# Side-chain changes in a minibinder for a bacterial CoA-binding domain-containing protein

The target is a bacterial CoA-binding domain-containing protein.

Target sequence: MDIAKLLTTYKHIAIVGISEKPDRASHAVARYLIHAGYTIYPVNPTLSSVLGLECWPSLSDIPAEKRERIEIVNIFRKPQDVPPVVDEAIAIGAKTIWMQLGITNEAAAEKARKAGLDVVQNRCISVEHMHLVS

Starting binder: ESAKEKYERILEEYAEEEGNKEAFEQALEIFRKLFEGEVPPKKKAKKMIKALKKLKGLGLEEKLKEVIEKADEEEDEDIKHYAMALLQFINA

Predicted structure:
């Protein structure tokens, strides 16, 4: 599925590695996606809330009735820390792995593809969305 | 100095070197939208994209690659990310 189709088809996005600092990319991206009308599920083990939303320590810790709706797992983690997030995304039934700018892990990407997920690597979802609506 | 302020200064230096202040104002506005996490109005987005593509032809892409390389050496992840985002934007 191409990027434009992913962004028009799916509405529920987990932001793994979201920061509470306003000038950090993970915070700004989350803010952008909320402004664009997406439903956001923040994940960061050091935060209880961010952007007025509940924040959970992991994808698995999100209550079942919420996590079953998650379609895109957007990842702000170092490449070596991506594999556990991909494992959780597969386990909860997500549809897409989206690794943000500067983040790639081909082994994790192949695992996700083999499980039937779409994979985007090394791209900022806000930039792709801005191109889509322009 | 915040990452946003540092990045805006980098772009201002580029604008002075290239002398393309009008297109620079549009590029700066897109950076602000990215930093602020706001979706621009549709007509504004089109205008900003057109201006950025013009700057690509005037050396912006090469400048951004230099900024990314220096930010990587200094382990400045915020500046690296912002420069990479703009590079993605002008090449999409």

All structures here were computed rather than measured, as was each verdict on whether a change strengthened, weakened or maintained binding.

## Phenylalanine in place of Ile30, lysine in place of Gln88

This variant ranked far lower than the starting design and gave no reliable model of the complex. Binder Ile30 had only grazed target Met130, but Gln88, in helix 5, had hydrogen-bonded to target Glu128 and the Cys124 backbone. Lysine may be unable to reproduce that arrangement, although the bulkier Phe30 could also be responsible.

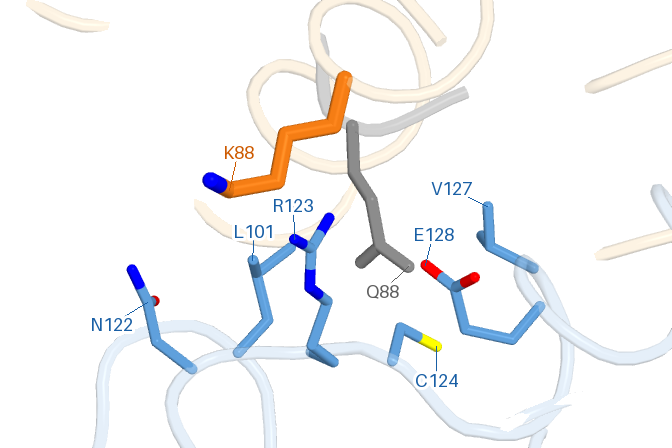
Lysine (orange) in place of Gln88 (gray), with target residues including Cys124 and Glu128 in blue. The close-ups each come from a single predicted structure, whose polar contacts are dashed; the text follows the consensus of the predictions, so the two can differ.

## Glutamine in place of Asp78

Predicted binding improved, and this became the best design so far. In binder helix 5, Asp78 had formed a salt bridge with target Arg24. The neutral glutamine instead lay against Arg24 and hydrogen-bonded to the target's Ala25 backbone, which may have compensated for the lost charge pair.

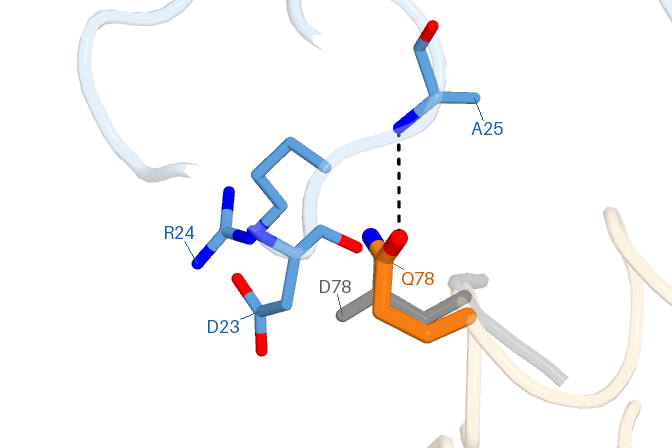
Glutamine in place of Asp78, beside target Asp23, Arg24 and Ala25.

## Lysine in place of Glu17, serine in place of Ala92

The pair ranked higher, and both changes were kept. Position 17, in binder helix 1, had no lasting target contact before or after. At the binder's C-terminus, serine rested on target His131 as alanine had. These contacts do not explain the gain.

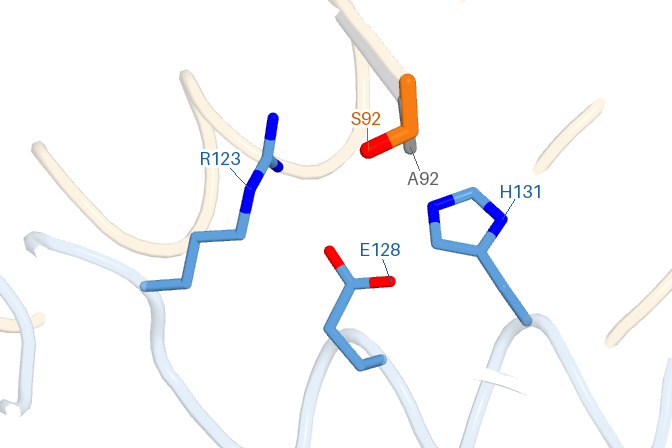
Serine in place of Ala92, near target Arg123, Glu128 and His131.

## Isoleucine in place of Val67, aspartate in place of Gln78, glutamine in place of His81

Predicted binding improved, and all three were carried forward. Binder position 67, in helix 4, stayed out of the interface. The restored Asp78 regained its salt bridge to target Arg24, despite the like charge of target Asp23 nearby. Gln81 kept the histidine's contact with target Ala25 and added a hydrogen bond to the target's Leu101 backbone.

Elsewhere, binder Ala3 and Lys4 reached target Asp23 and binder Phe35 met target Ala25, while binder Gly37 lost a backbone bond to target Tyr32. No single change can take the credit.

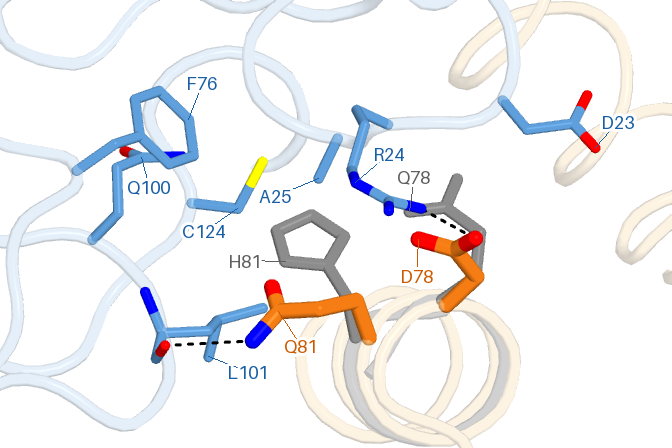
Aspartate in place of Gln78 and glutamine in place of His81, near target Asp23, Arg24, Ala25 and Leu101.

## Leucine in place of Phe35, phenylalanine in place of Leu60, leucine in place of Phe89

This variant ranked far lower and was set aside. Phe35, in binder helix 2, had covered target Ala25 and Ala28, whereas leucine only brushed target Pro22 and Ala28. Leu89, in helix 5, held on to target Val127 and His131 but not Met130. Position 60, in helix 4, made no stable target contact. Either lost ring could have mattered on this evidence.

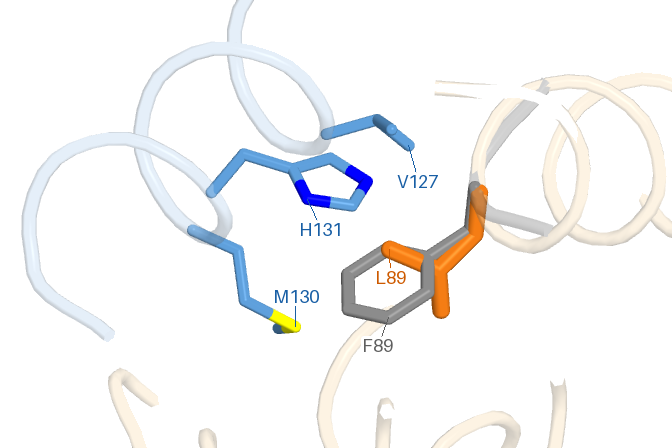
Leucine in place of Phe89, beside target Val127, Met130 and His131.

## Serine in place of Ala3, leucine in place of Phe35, glutamine in place of Ile49

Predicted binding was reduced, so none was kept. Binder Leu35 again failed to cover the two target alanines and met target Asp23 instead, a poor partner for a hydrocarbon side chain. Ser3 lost the backbone bond to Asp23, while Gln49, in helix 3, preserved the contact with target His131. The recurrence cast suspicion on Leu35.

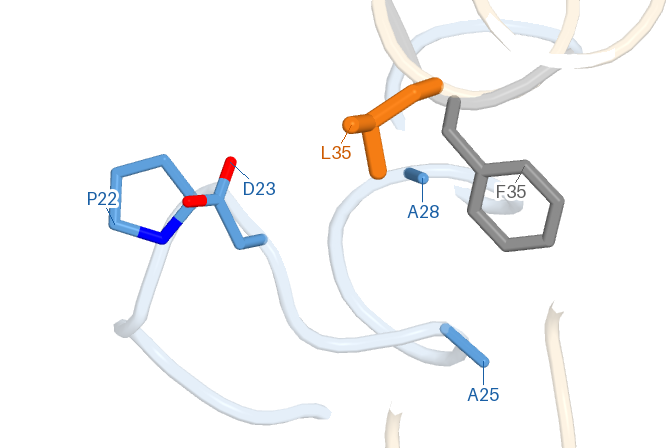
Leucine in place of Phe35, with target Pro22, Asp23, Ala25 and Ala28.

## Serine in place of Ala3, isoleucine in place of Met48

The variant ranked lower than the best design so far. This time binder Ser3 retained the backbone bond to target Asp23 and also leaned against it. Position 48, in helix 3, had no persistent target contact with either side chain. The interface offers no clear explanation.

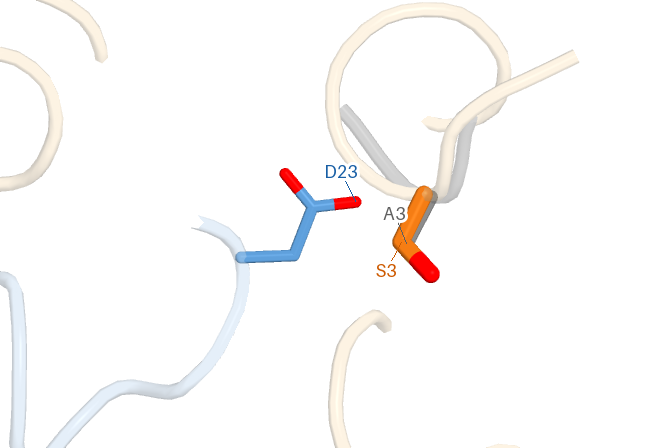
Serine in place of Ala3, next to target Asp23.

## Alanine in place of Glu36, asparagine in place of Gln88

Predicted binding was greatly reduced. Binder position 36 bonded to target Arg31 through its backbone, so alanine preserved that link. Asn88 still bonded to the target's Cys124 backbone and touched target Leu101, but lost the bond to Glu128 and the packing on Arg123 and Val127. One methylene shorter than glutamine, it probably could not span the site.

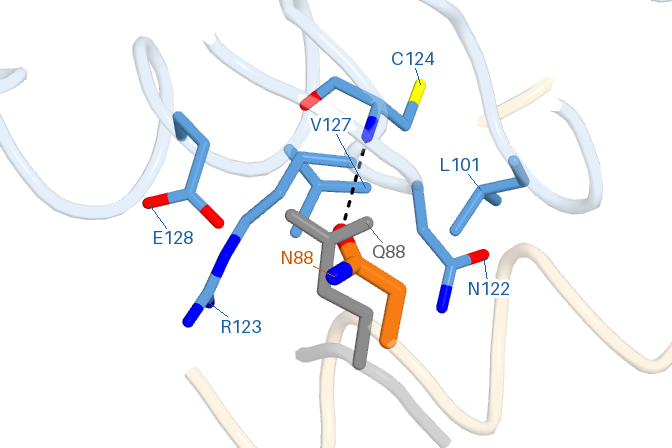
Asparagine in place of Gln88, among target Leu101, Arg123, Cys124, Val127 and Glu128.

## Aspartate in place of Glu29, valine in place of Leu58

These conservative-looking changes ranked far lower. Neither binder position, in helices 2 and 3 respectively, had a regular target contact before or after. Both new residues favor helices less than those they replaced, so the fold may have suffered, but the contacts cannot establish that.

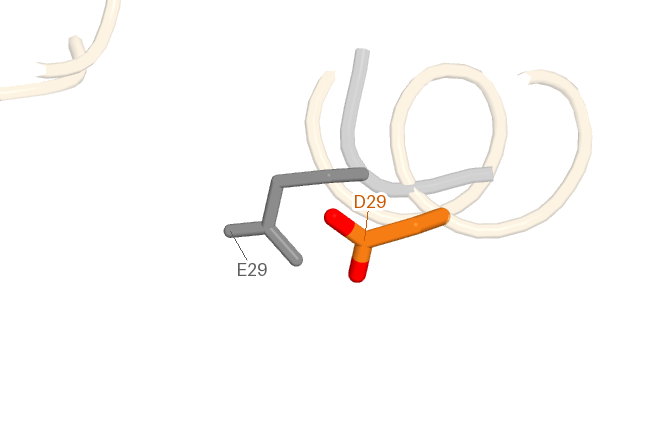
Aspartate in place of Glu29, with no target residue close enough to be drawn.

## Valine in place of Ala45, leucine in place of Phe89

Predicted binding fell sharply. In binder helix 3, Val45 added target Met130 to alanine's contact with target Ser134. Leu89 again gave up Met130, and binder Val39 lost target His129. The branched valine may have crowded this region, though its effect was not separated from the leucine's.

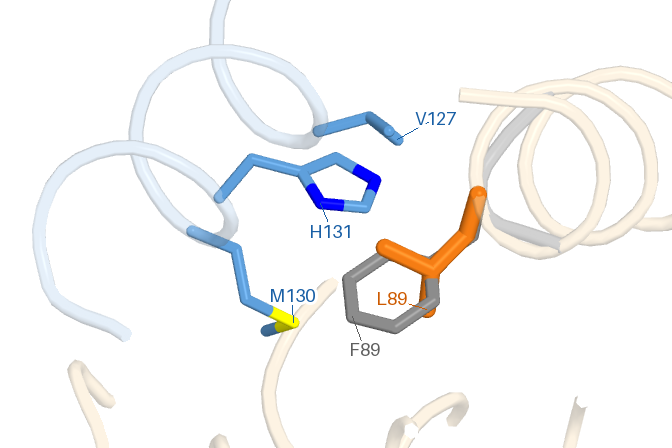
Leucine in place of Phe89, facing target Val127, Met130 and His131.

## Leucine in place of Phe35, glutamine in place of Glu38

This pair ranked lower. Binder loop position 38 only skimmed the target with either side chain. Leu35 gained a backbone bond to target Arg31 but again traded the target alanines for Asp23, with which binder Ala3 and Lys4 lost contact. The missing ring was the likelier cause.

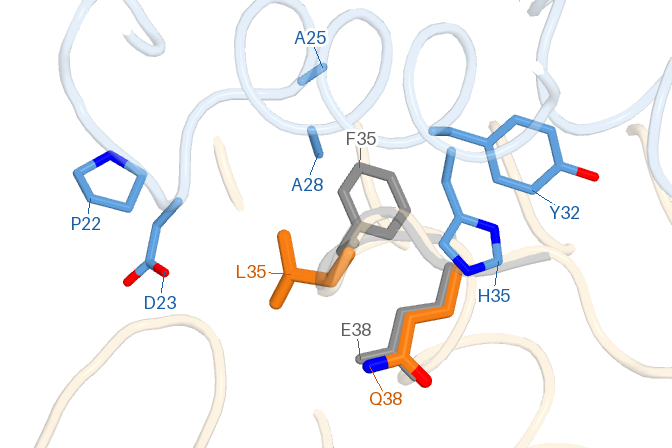
Leucine in place of Phe35 and glutamine in place of Glu38, near target Asp23, Ala25, Ala28 and Tyr32.

## Histidine in place of Ser2, aspartate in place of Gly37

Predicted binding was much reduced. Binder position 2 remained at the fringe of target Asp23. Gly37, in the loop after helix 2, had lightly touched target Ala28, Arg31, Tyr32 and His35; aspartate brushed only His35, and neighboring binder Glu36 lost its bond to Arg31. Glycine may permit a turn that aspartate makes less readily.

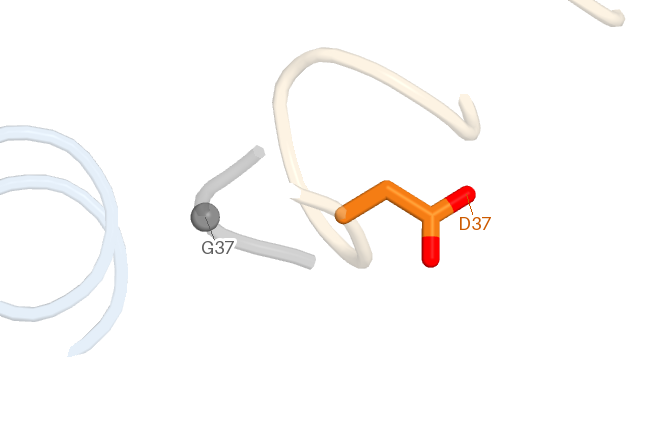
Aspartate in place of Gly37, with the old binder laid onto the new pose and no target residue close enough to be drawn.

## Tyrosine in place of Phe35, asparagine in place of Val39

The variant ranked far lower. Binder Tyr35 still covered target Ala25 and Ala28. In the binder's loop, however, Val39 had nestled among target Tyr32, His35, Ala36 and His129, with a backbone bond to His35, and asparagine kept only a faint touch on His35. Placing a polar amide in this partly aromatic site was probably the main cost.

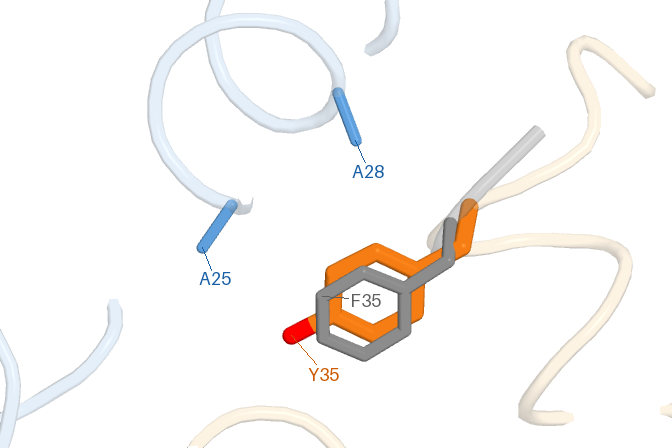
Tyrosine in place of Phe35, against target Ala25 and Ala28.

## Phenylalanine in place of Leu60, leucine in place of Phe89

Predicted binding improved, making this the best design so far. Binder Phe60 made no lasting target contact. Leu89 kept target Val127 and His131, including the backbone bond to His131. It left target Met130, but binder Ile49 now reached that residue, and binder Ser92 gained a hydrogen bond to His131.

The same pair had ranked far lower alongside Leu35, which pins that earlier loss on replacing Phe35. The poor result for Leu89 with Val45 could reflect either the valine or the absence of Phe60.

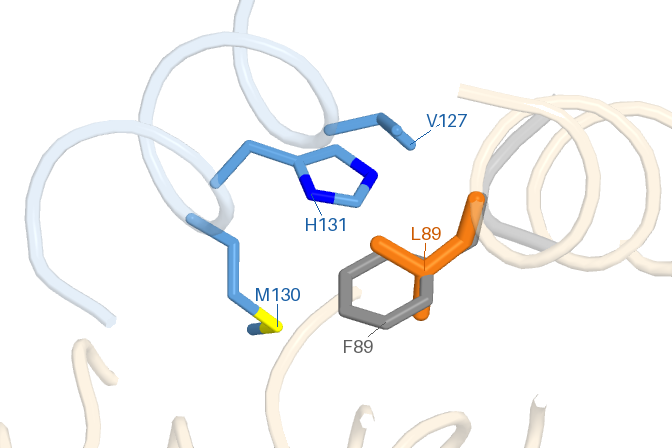
Leucine in place of Phe89, alongside target Val127, Met130 and His131.

## Tryptophan in place of Gln88

On its own, this change greatly reduced predicted binding. The binder's new indole lay against target Arg123, Val127, Glu128 and His131, but the hydrogen bonds to Glu128 and the Cys124 backbone were gone. Binder Lys4 and Phe35 also lost contacts across the interface. Bulk apparently could not substitute for a well-placed amide.

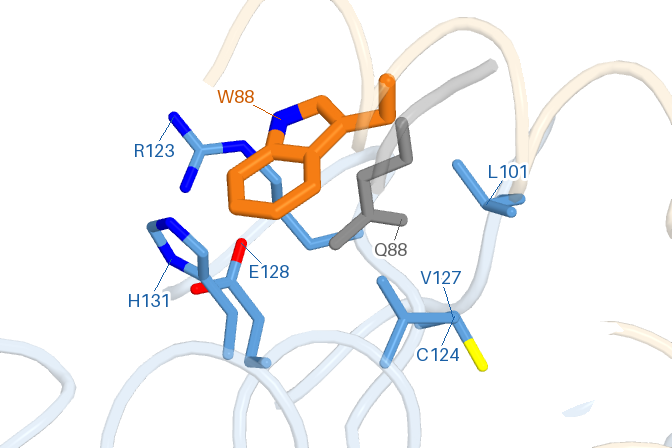
Tryptophan in place of Gln88, among target Arg123, Cys124, Val127, Glu128 and His131.

## Alanine in place of Ser2, histidine in place of Phe35, phenylalanine in place of Tyr82

This variant ranked lower and was not kept. Binder position 2 stayed peripheral. The binder's new His35 hydrogen-bonded to target Asp23 but left the two alanines. In helix 5, Phe82 lacked tyrosine's hydroxyl and lost the bond to the Asp23 backbone. Either loss could have contributed.

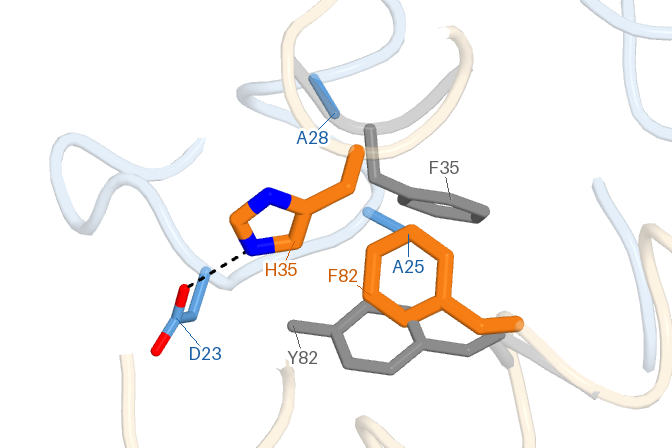
Histidine in place of Phe35 and phenylalanine in place of Tyr82, near target Asp23, Ala25 and Ala28.

## The resulting design

The best design overall carried Lys17, Phe60, Ile67, Gln81, Leu89 and Ser92. It ranked far higher than the start, and its interface was predicted with confidence.

Final sequence: ESAKEKYERILEEYAEKEGNKEAFEQALEIFRKLFEGEVPPKKKAKKMIKALKKLKGLGFEEKLKEIIEKADEEEDEDIKQYAMALLQLINS

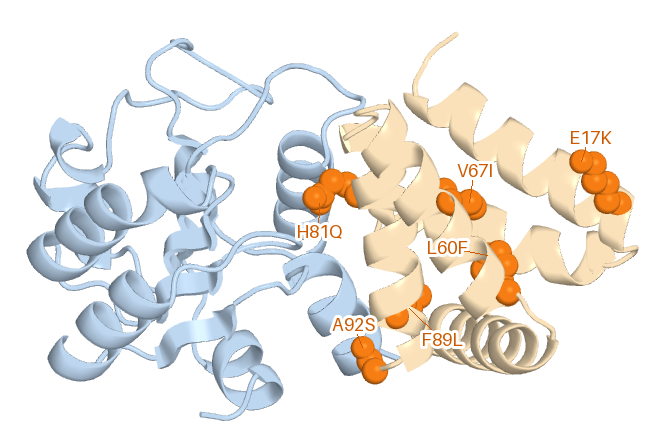
The final complex, with the target pale blue, the binder pale orange and side chains that differ from the start as orange spheres.

## What the target wants from a binder

The predictions most clearly favor two binder residues: glutamine at 88, bridging target Glu128 and the Cys124 backbone, and phenylalanine at 35, covering target Ala25 and Ala28. They disfavor tryptophan at 88 and leucine at 35, and other replacements at either position appeared only in lower-ranked variants.

Combined changes give weaker support for a flexible glycine at binder position 37, a compact hydrophobic valine at 39 and a small alanine at 45. Near target Val127, Met130 and His131, the favored design used nonpolar Leu34, Ile49 and Leu89, the last introduced with Phe60, plus polar Ser92. Toward the target's loops it offered hydrogen-bonding side chains: Tyr82 to Asp23, Gln81 to Leu101, and Asp78 to Arg24, where glutamine also served.

The predictions argue against giving up those hydrogen bonds for bulk, making position 39 polar, or assuming that a conservative change away from the interface is harmless.